Engineer: The target is a winged helix-turn-helix transcriptional regulator from Bacillota: MELTKLLKAMSDETRFKILTLLLEHNYCVRGLAKKLDLSEAAVSQHLKILKEAELIVGEKKGYFMHYDVKRDKLHQISSQIEELALIERKTCKPENANCKTSEKTRCHNQKDSSNGYKEGCRHNHGSRHRYKA

The starting design is a 93-residue minibinder: GPVFSPEIEALMKQLYDVYYQLQMLIVEEDPANAPRIAELFARFKEILKEYYAQYLAEKAEAETPEQEAAVAEMKDIYEFTLRQRRELMEMVQ

In silico complex, binder last:
Amino acid sequence: MELTKLLKAMSDETRFKILTLLLEHNYCVRGLAKKLDLSEAAVSQHLKILKEAELIVGEKKGYFMHYDVKRDKLHQISSQIEELALIERKTCKPENANCKTSEKTRCHNQKDSSNGYKEGCRHNHGSRHRYKA
Amino acid sequence: GPVFSPEIEALMKQLYDVYYQLQMLIVEEDPANAPRIAELFARFKEILKEYYAQYLAEKAEAETPEQEAAVAEMKDIYEFTLRQRRELMEMVQ
Repeated sequence: MELTKLLKAMSDETRFKILTLLLEHNYCVRGLAKKLDLSEAAVSQHLKILKEAELIVGEKKGYFMHYDVKRDKLHQISSQIEELALIERKTCKPENANCKTSEKTRCHNQKDSSNGYKEGCRHNHGSRHRYKA
Repeated sequence: GPVFSPEIEALMKQLYDVYYQLQMLIVEEDPANAPRIAELFARFKEILKEYYAQYLAEKAEAETPEQEAAVAEMKDIYEFTLRQRRELMEMVQ
């Protein structure tokens, strides 16, 4: 299941509350409807969307319909969001070149401040305190 | 799935019905419900006893693969229902 489809299914305010409630206790459809102040039909439609996205699974045990949240799917979503946050910018990397003056405010990072004599911003005083800036 | 005897089917329905009534009362969070909740938990316990007794009787008489499959599922439902009762008790607290 693609990340965007999973996010679309769970981002609805009601469906997010349903996931939270089901993670806390085994609610039946009527229990969820009562807790959320919704009709059973509305809750059932939300559960269908969550089930089709594979965020929950339903299982019949005798006359019970039991819903579980697929926690591995929640971990998968978290991992994929972390990967998104870790995408590196492609246009400037310290190891490839000194950041040019035209890019110094963006690519110039502390790690490559090798010329302490001329780098000067910090050099110009202990003025720095965390400093001047 | 397995075909259950009329006796165990009736008990399964009773277990579901009492569970459902309990969850609805507990979710209402009305202190006036406390006596009814206690009454229903006592009834839930009695129905579970009857279910287990019926399960043991049918287990002792099971001879065919179909009967053995039904008995195995009766045990699975019993254990599941015990967990649901415990979760209801935790919701009250």

How does it sit?

Analyst: Binder helix 1 runs from the target's Tyr63 and Phe64, past Asn26 to Cys28, to the helix bearing Arg30, Lys34 and Lys35. Binder helix 3 lies against target residues Lys61 to His66 and reaches His25 and Asn26. All structures and binding effects here are model predictions, not experimental findings.

Engineer: What does Glu29Asp do, in the loop after binder helix 1?

Analyst: It is predicted to be harmless. The shorter aspartate loses the salt bridge to target Lys35, which suggests that this link contributes little. Glu29 stays.

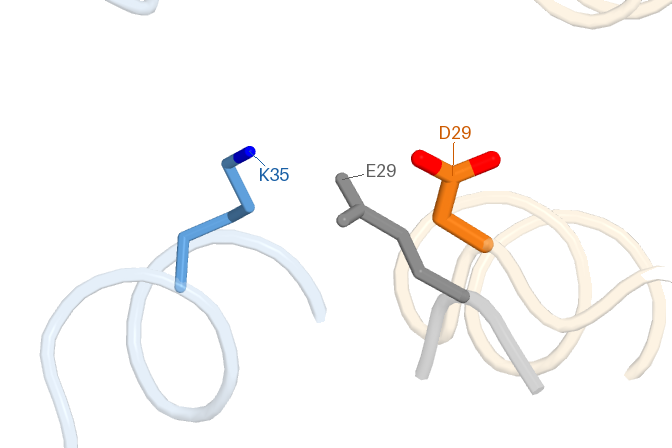
Glu29Asp beside target Lys35, with the old side chain gray, the new one orange and the target blue. Throughout, dashed lines are the polar contacts of just the one model drawn; the text follows the consensus of the predictions, so the two can differ.

Engineer: And Tyr20His, in helix 1?

Analyst: The design is about as likely to bind, by the model. Tyrosine hydrogen-bonds to target Arg30 and rests against it, while histidine touches target Cys28 instead. Tyrosine stays for now.

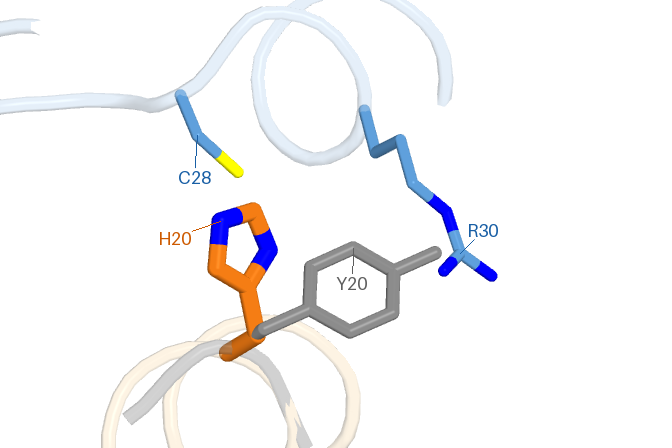
Tyr20His with target Cys28 and Arg30.

Engineer: What about Gln84Glu, in helix 3?

Analyst: It is computed to be neutral and is set aside. Glutamate keeps the hydrogen bond to target Asn26, adds one to His66, and packs against Phe64 and His66. The extra contacts bring no predicted gain, perhaps because tucking a charge away from water has a cost.

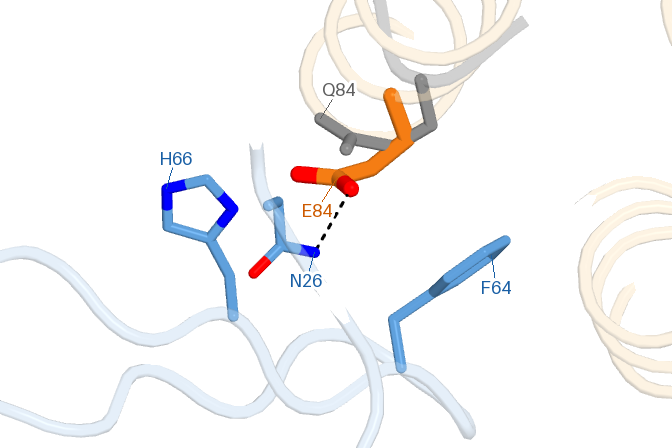
Gln84Glu with target Asn26, Phe64 and His66.

Engineer: How does Glu87Pro fare, further along that helix?

Analyst: It is predicted to destabilize the complex, so Glu87 stays. Proline gives up the hydrogen bond to the target's Asn26 backbone and, lacking an amide hydrogen, may distort the helix. Binder helix 1 also loses contacts with target Arg30 and Lys34.

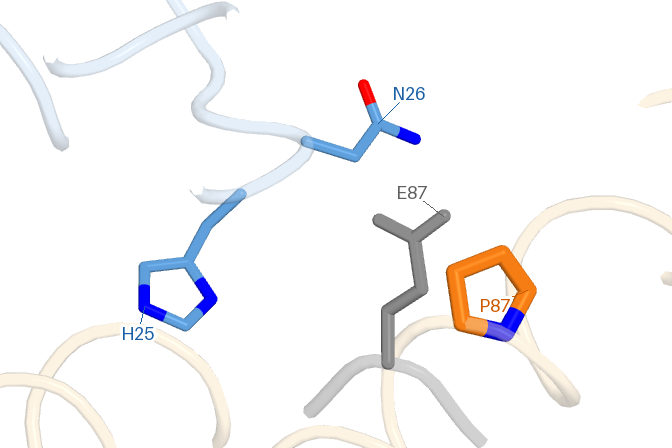
Glu87Pro with target His25 and Asn26.

Engineer: And Ile77Ala, earlier in helix 3?

Analyst: The mutation is predicted to weaken binding and is dropped. Isoleucine rests on target Gly62, which alanine seems too short to reach. The neighboring salt bridge from binder Asp76 to target Lys61 disappears too.

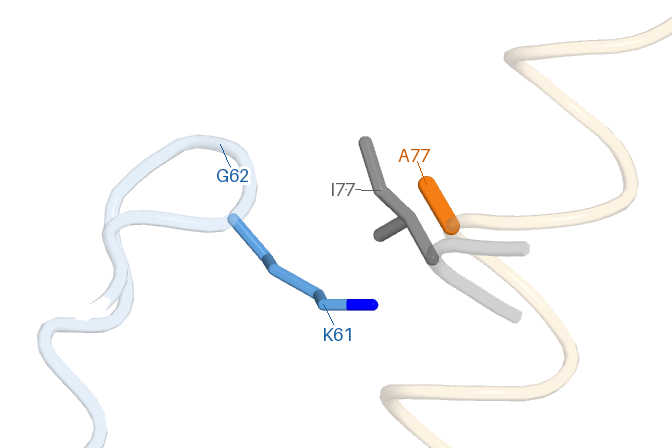
Ile77Ala with target Lys61 and Gly62.

Engineer: What comes of Met24Leu, in helix 1?

Analyst: Predicted binding is essentially unchanged. Both hydrophobic side chains lie against target Arg30 and Lys34, whose long carbon stems offer nonpolar surface. Methionine remains.

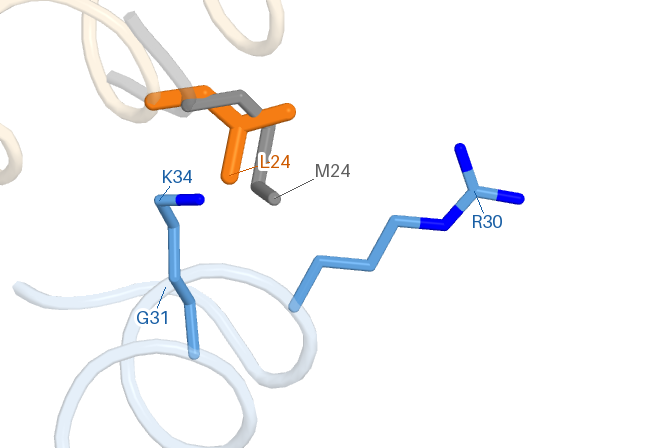
Met24Leu with target Arg30, Gly31 and Lys34.

Engineer: And Phe44Met, in helix 2?

Analyst: That is computed to be neutral as well. Neither residue has a lasting contact with the target, and the working design is unchanged.

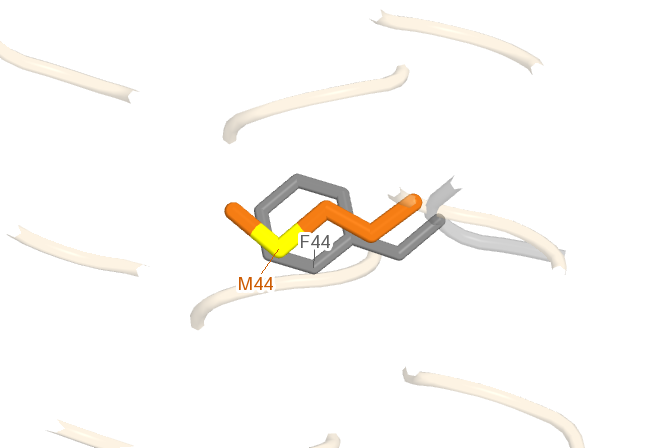
Phe44Met, with no target residue near enough to be drawn.

Engineer: What does Val27Ile do, at the end of helix 1?

Analyst: It is predicted to strengthen binding and enters the working design. Isoleucine keeps valine's packing against target Tyr27, Lys34 and Lys35 and also reaches Gly31. Its extra carbon probably fills space left open by the glycine. The gain comes even though binder Glu29 loses its salt bridge to Lys35.

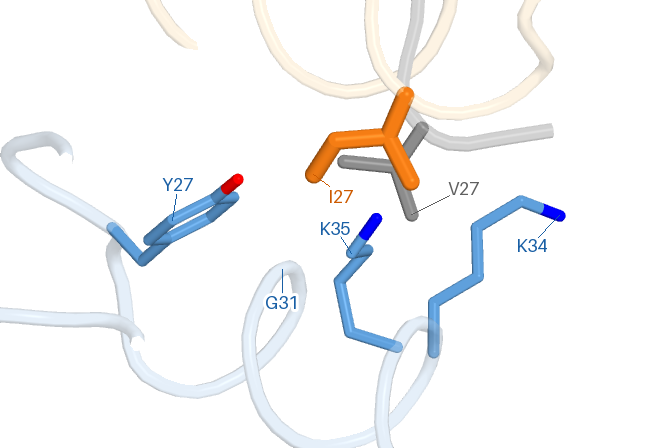
Val27Ile with target Tyr27, Gly31, Lys34 and Lys35.

Engineer: What about Tyr20Glu?

Analyst: This is computed to be favorable and is carried forward. In the working design, tyrosine merely leans on target Arg30. Glutamate keeps that contact and adds a salt bridge, so charge pairing is the likely benefit. Binder Gln84 also settles against target Phe64.

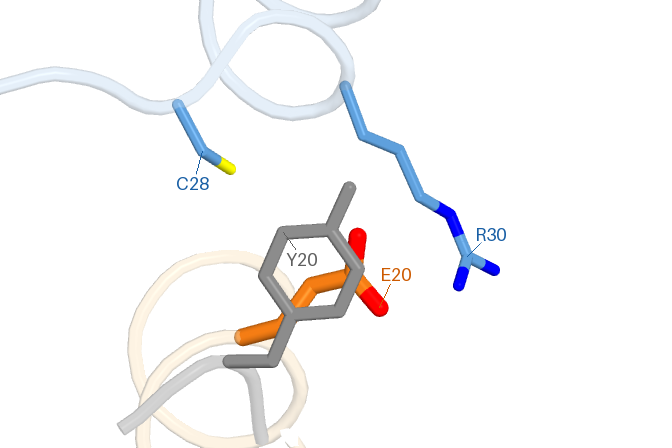
Tyr20Glu with target Cys28 and Arg30.

Engineer: And Glu20Met from there?

Analyst: The design becomes less likely to bind, by the model. Methionine touches target Cys28 and Arg30 but cannot form the salt bridge, supporting the idea that the charge matters. Glu20 stays.

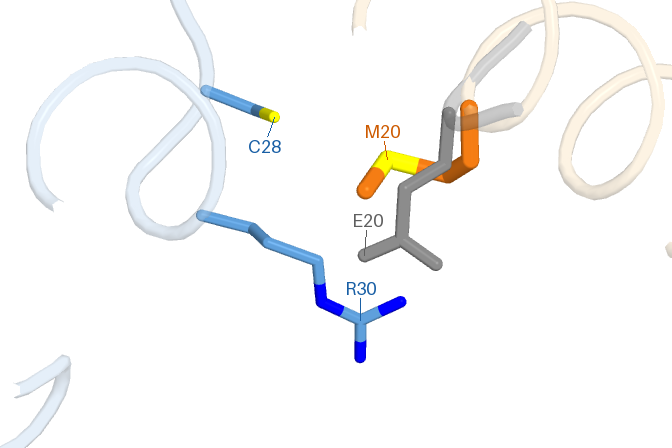
Glu20Met with target Cys28 and Arg30.

Engineer: How does Tyr16Phe do, one turn back?

Analyst: It is predicted to be harmless, and is not adopted. Either ring sits against target Tyr63 and Phe64, so the hydroxyl appears dispensable.

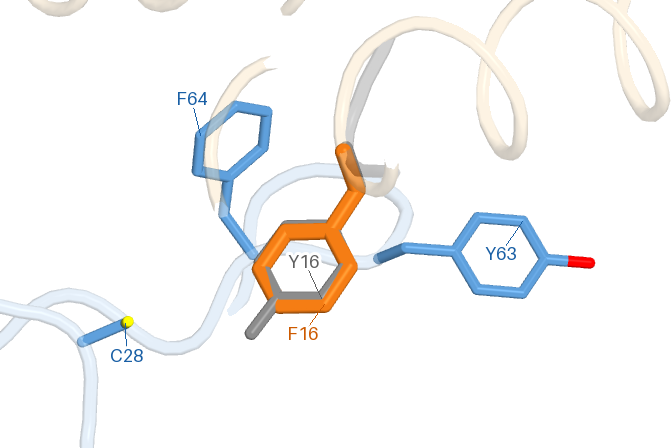
Tyr16Phe with target Cys28, Tyr63 and Phe64.

Engineer: And Glu9Asp, early in helix 1?

Analyst: Computed binding stays about level. Aspartate preserves the hydrogen bond to target Tyr63 and adds some packing against it, to no evident advantage. Glu9 remains.

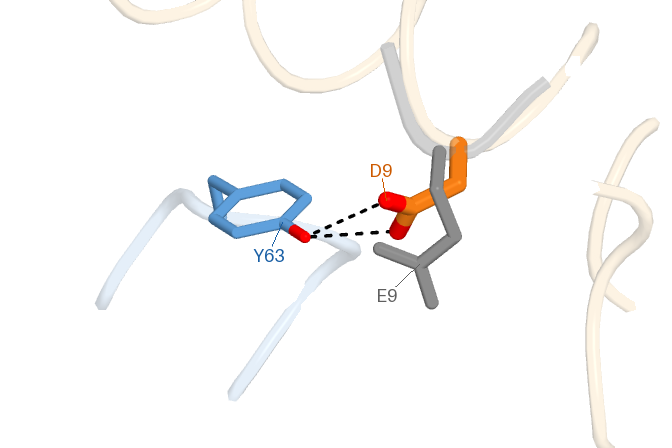
Glu9Asp with target Tyr63.

Engineer: The next step combines Glu28Lys in helix 1 with Glu87Val. What happens?

Analyst: The pair is predicted to be harmful and is discarded. Glu28 only grazes target Lys34, while lysine packs against it, bringing like charges together. Valine touches target His25 but forfeits the hydrogen bond to the Asn26 backbone, and binder Gln84 slips off target Phe64. Either mutation could be responsible.

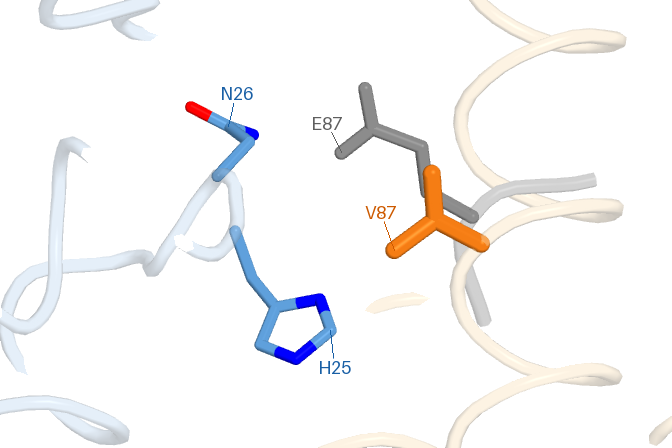
Glu87Val with target His25 and Asn26.

Engineer: What about Thr81Ser with Glu87Asp, both in helix 3?

Analyst: Together they are predicted to stabilize the complex, and both join the working design. Serine largely gives up threonine's contact with target Phe64. Aspartate keeps the bond to the target's Asn26 backbone, and also hydrogen-bonds to and packs against His25. Binder Tyr19 gains a hydrogen bond to the target's Cys28 backbone. Shorter side chains may let the helix sit more snugly, but neither mutation can be credited alone.

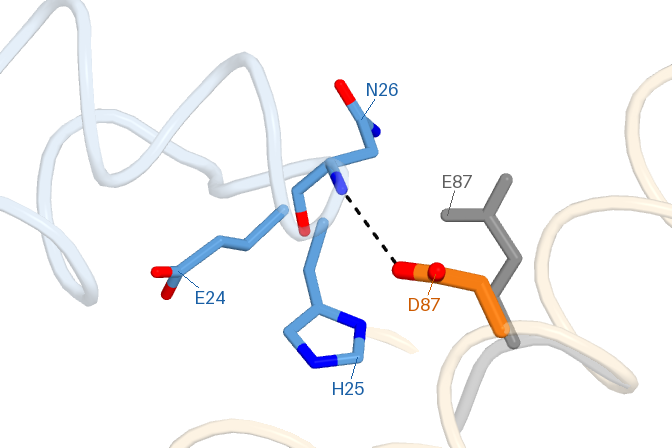
Glu87Asp with target Glu24, His25 and Asn26.

Engineer: And Glu9Ile?

Analyst: It is computed to be neither favorable nor unfavorable, so Glu9 stays. Isoleucine trades the hydrogen bond to target Tyr63 for nonpolar contact with it, suggesting that the bond is replaceable.

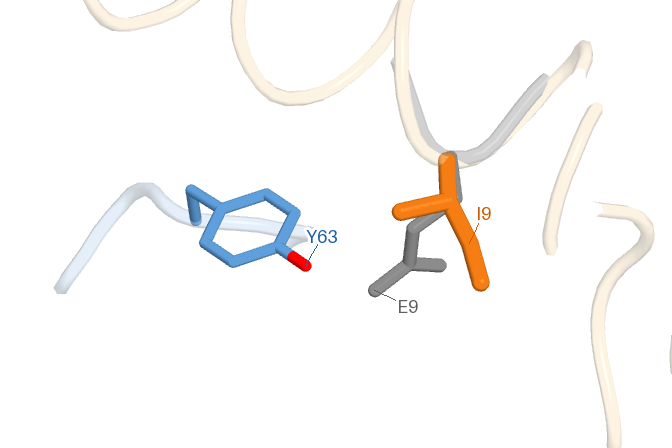
Glu9Ile with target Tyr63.

Engineer: How do Met24Tyr and Gln84Met fare together?

Analyst: The design is no more or less likely to bind, by the model, and neither is kept. Tyrosine still lies on target Arg30 and Lys34. Methionine packs against target Asn26 and Phe64, but without glutamine's hydrogen bond. Binder Glu28 gains a salt bridge to Lys34 while binder Tyr19 loses its bond to Cys28, so gains and losses may cancel.

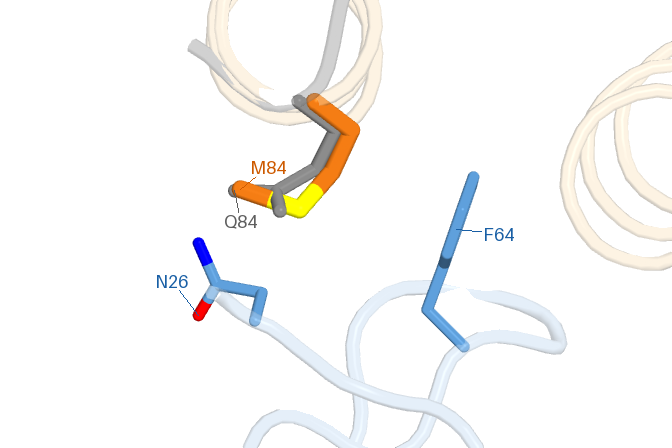
Gln84Met with target Asn26 and Phe64.

Engineer: What does Tyr16Glu do?

Analyst: It is predicted to be harmless, though Tyr16 stays. Glutamate still lies against target Tyr63 and Phe64, while binder Tyr19 loses its bond to the target's Cys28 backbone. Apparently position 16 does not need a ring.

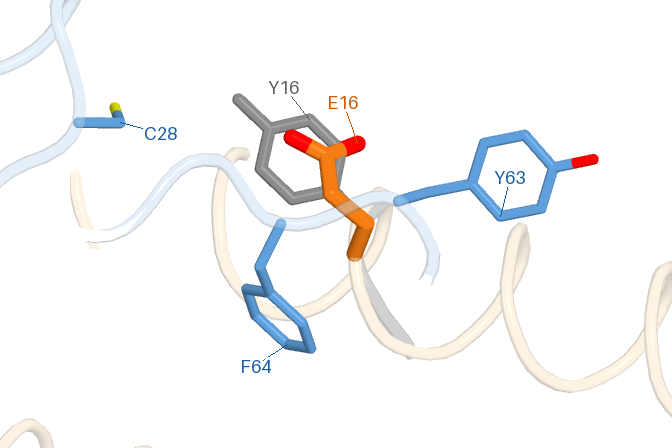
Tyr16Glu with target Cys28, Tyr63 and Phe64.

Engineer: And Tyr16Ile with Ile77Met?

Analyst: That combination is computed to be unfavorable and is dropped. Ile16 still meets target Tyr63 and Phe64, and Met77 adds Phe64 to the existing contacts with target Lys61 and Gly62. However, binder Gln84 leaves Phe64, and binder Tyr19 loses its bond to Cys28. Crowding around Phe64 is possible, but the contacts do not settle which mutation matters.

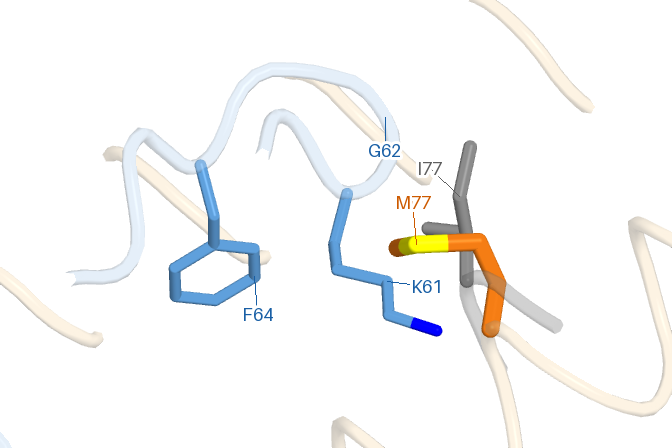
Ile77Met with target Lys61, Gly62 and Phe64.

Engineer: Which design comes out best overall?

Analyst: The one carrying Tyr20Glu, Val27Ile, Thr81Ser and Glu87Asp. By the model, it is far more likely to bind than the start, and its interface is predicted with confidence.

Its sequence is: GPVFSPEIEALMKQLYDVYEQLQMLIIEEDPANAPRIAELFARFKEILKEYYAQYLAEKAEAETPEQEAAVAEMKDIYEFSLRQRRDLMEMVQ

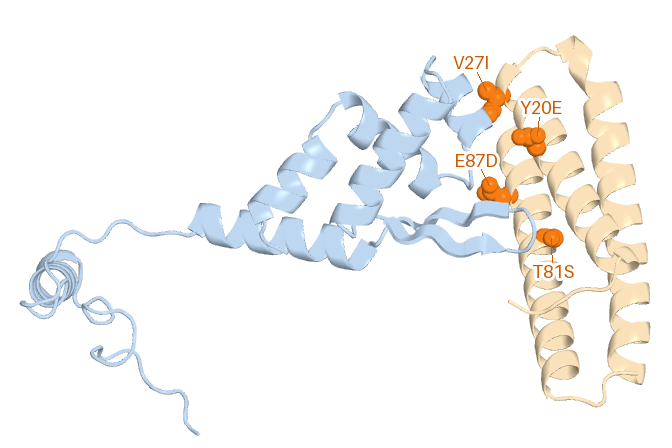
The final complex, with the target pale blue, the binder pale orange and the side chains that differ from the start as orange spheres.

Engineer: So what does this target want from a binder?

Analyst: On binder helix 1, the predictions favor an acid at 20 to pair with target Arg30, and isoleucine at 27 to fill the space over target Gly31. On helix 3, they favor isoleucine at 77 against target Gly62, and Asp87 hydrogen-bonding to target His25 and Asn26, accompanied by Ser81.

Binder Tyr19 and Gln23 bond to the target backbone at Asn26 and Cys28, while binder Phe80 and Met91 supply packing. None of these is varied, so their importance is only inferred. Binder positions 9, 16, 24 and 84 tolerate several side chains, and extra contacts there bring no predicted gain.

The predictions argue against trading the charge at 20 for a hydrophobic side chain, shrinking 77 to alanine, or putting proline at 87. They also disfavor Lys28 with Val87, and Ile16 with Met77, though only as pairs.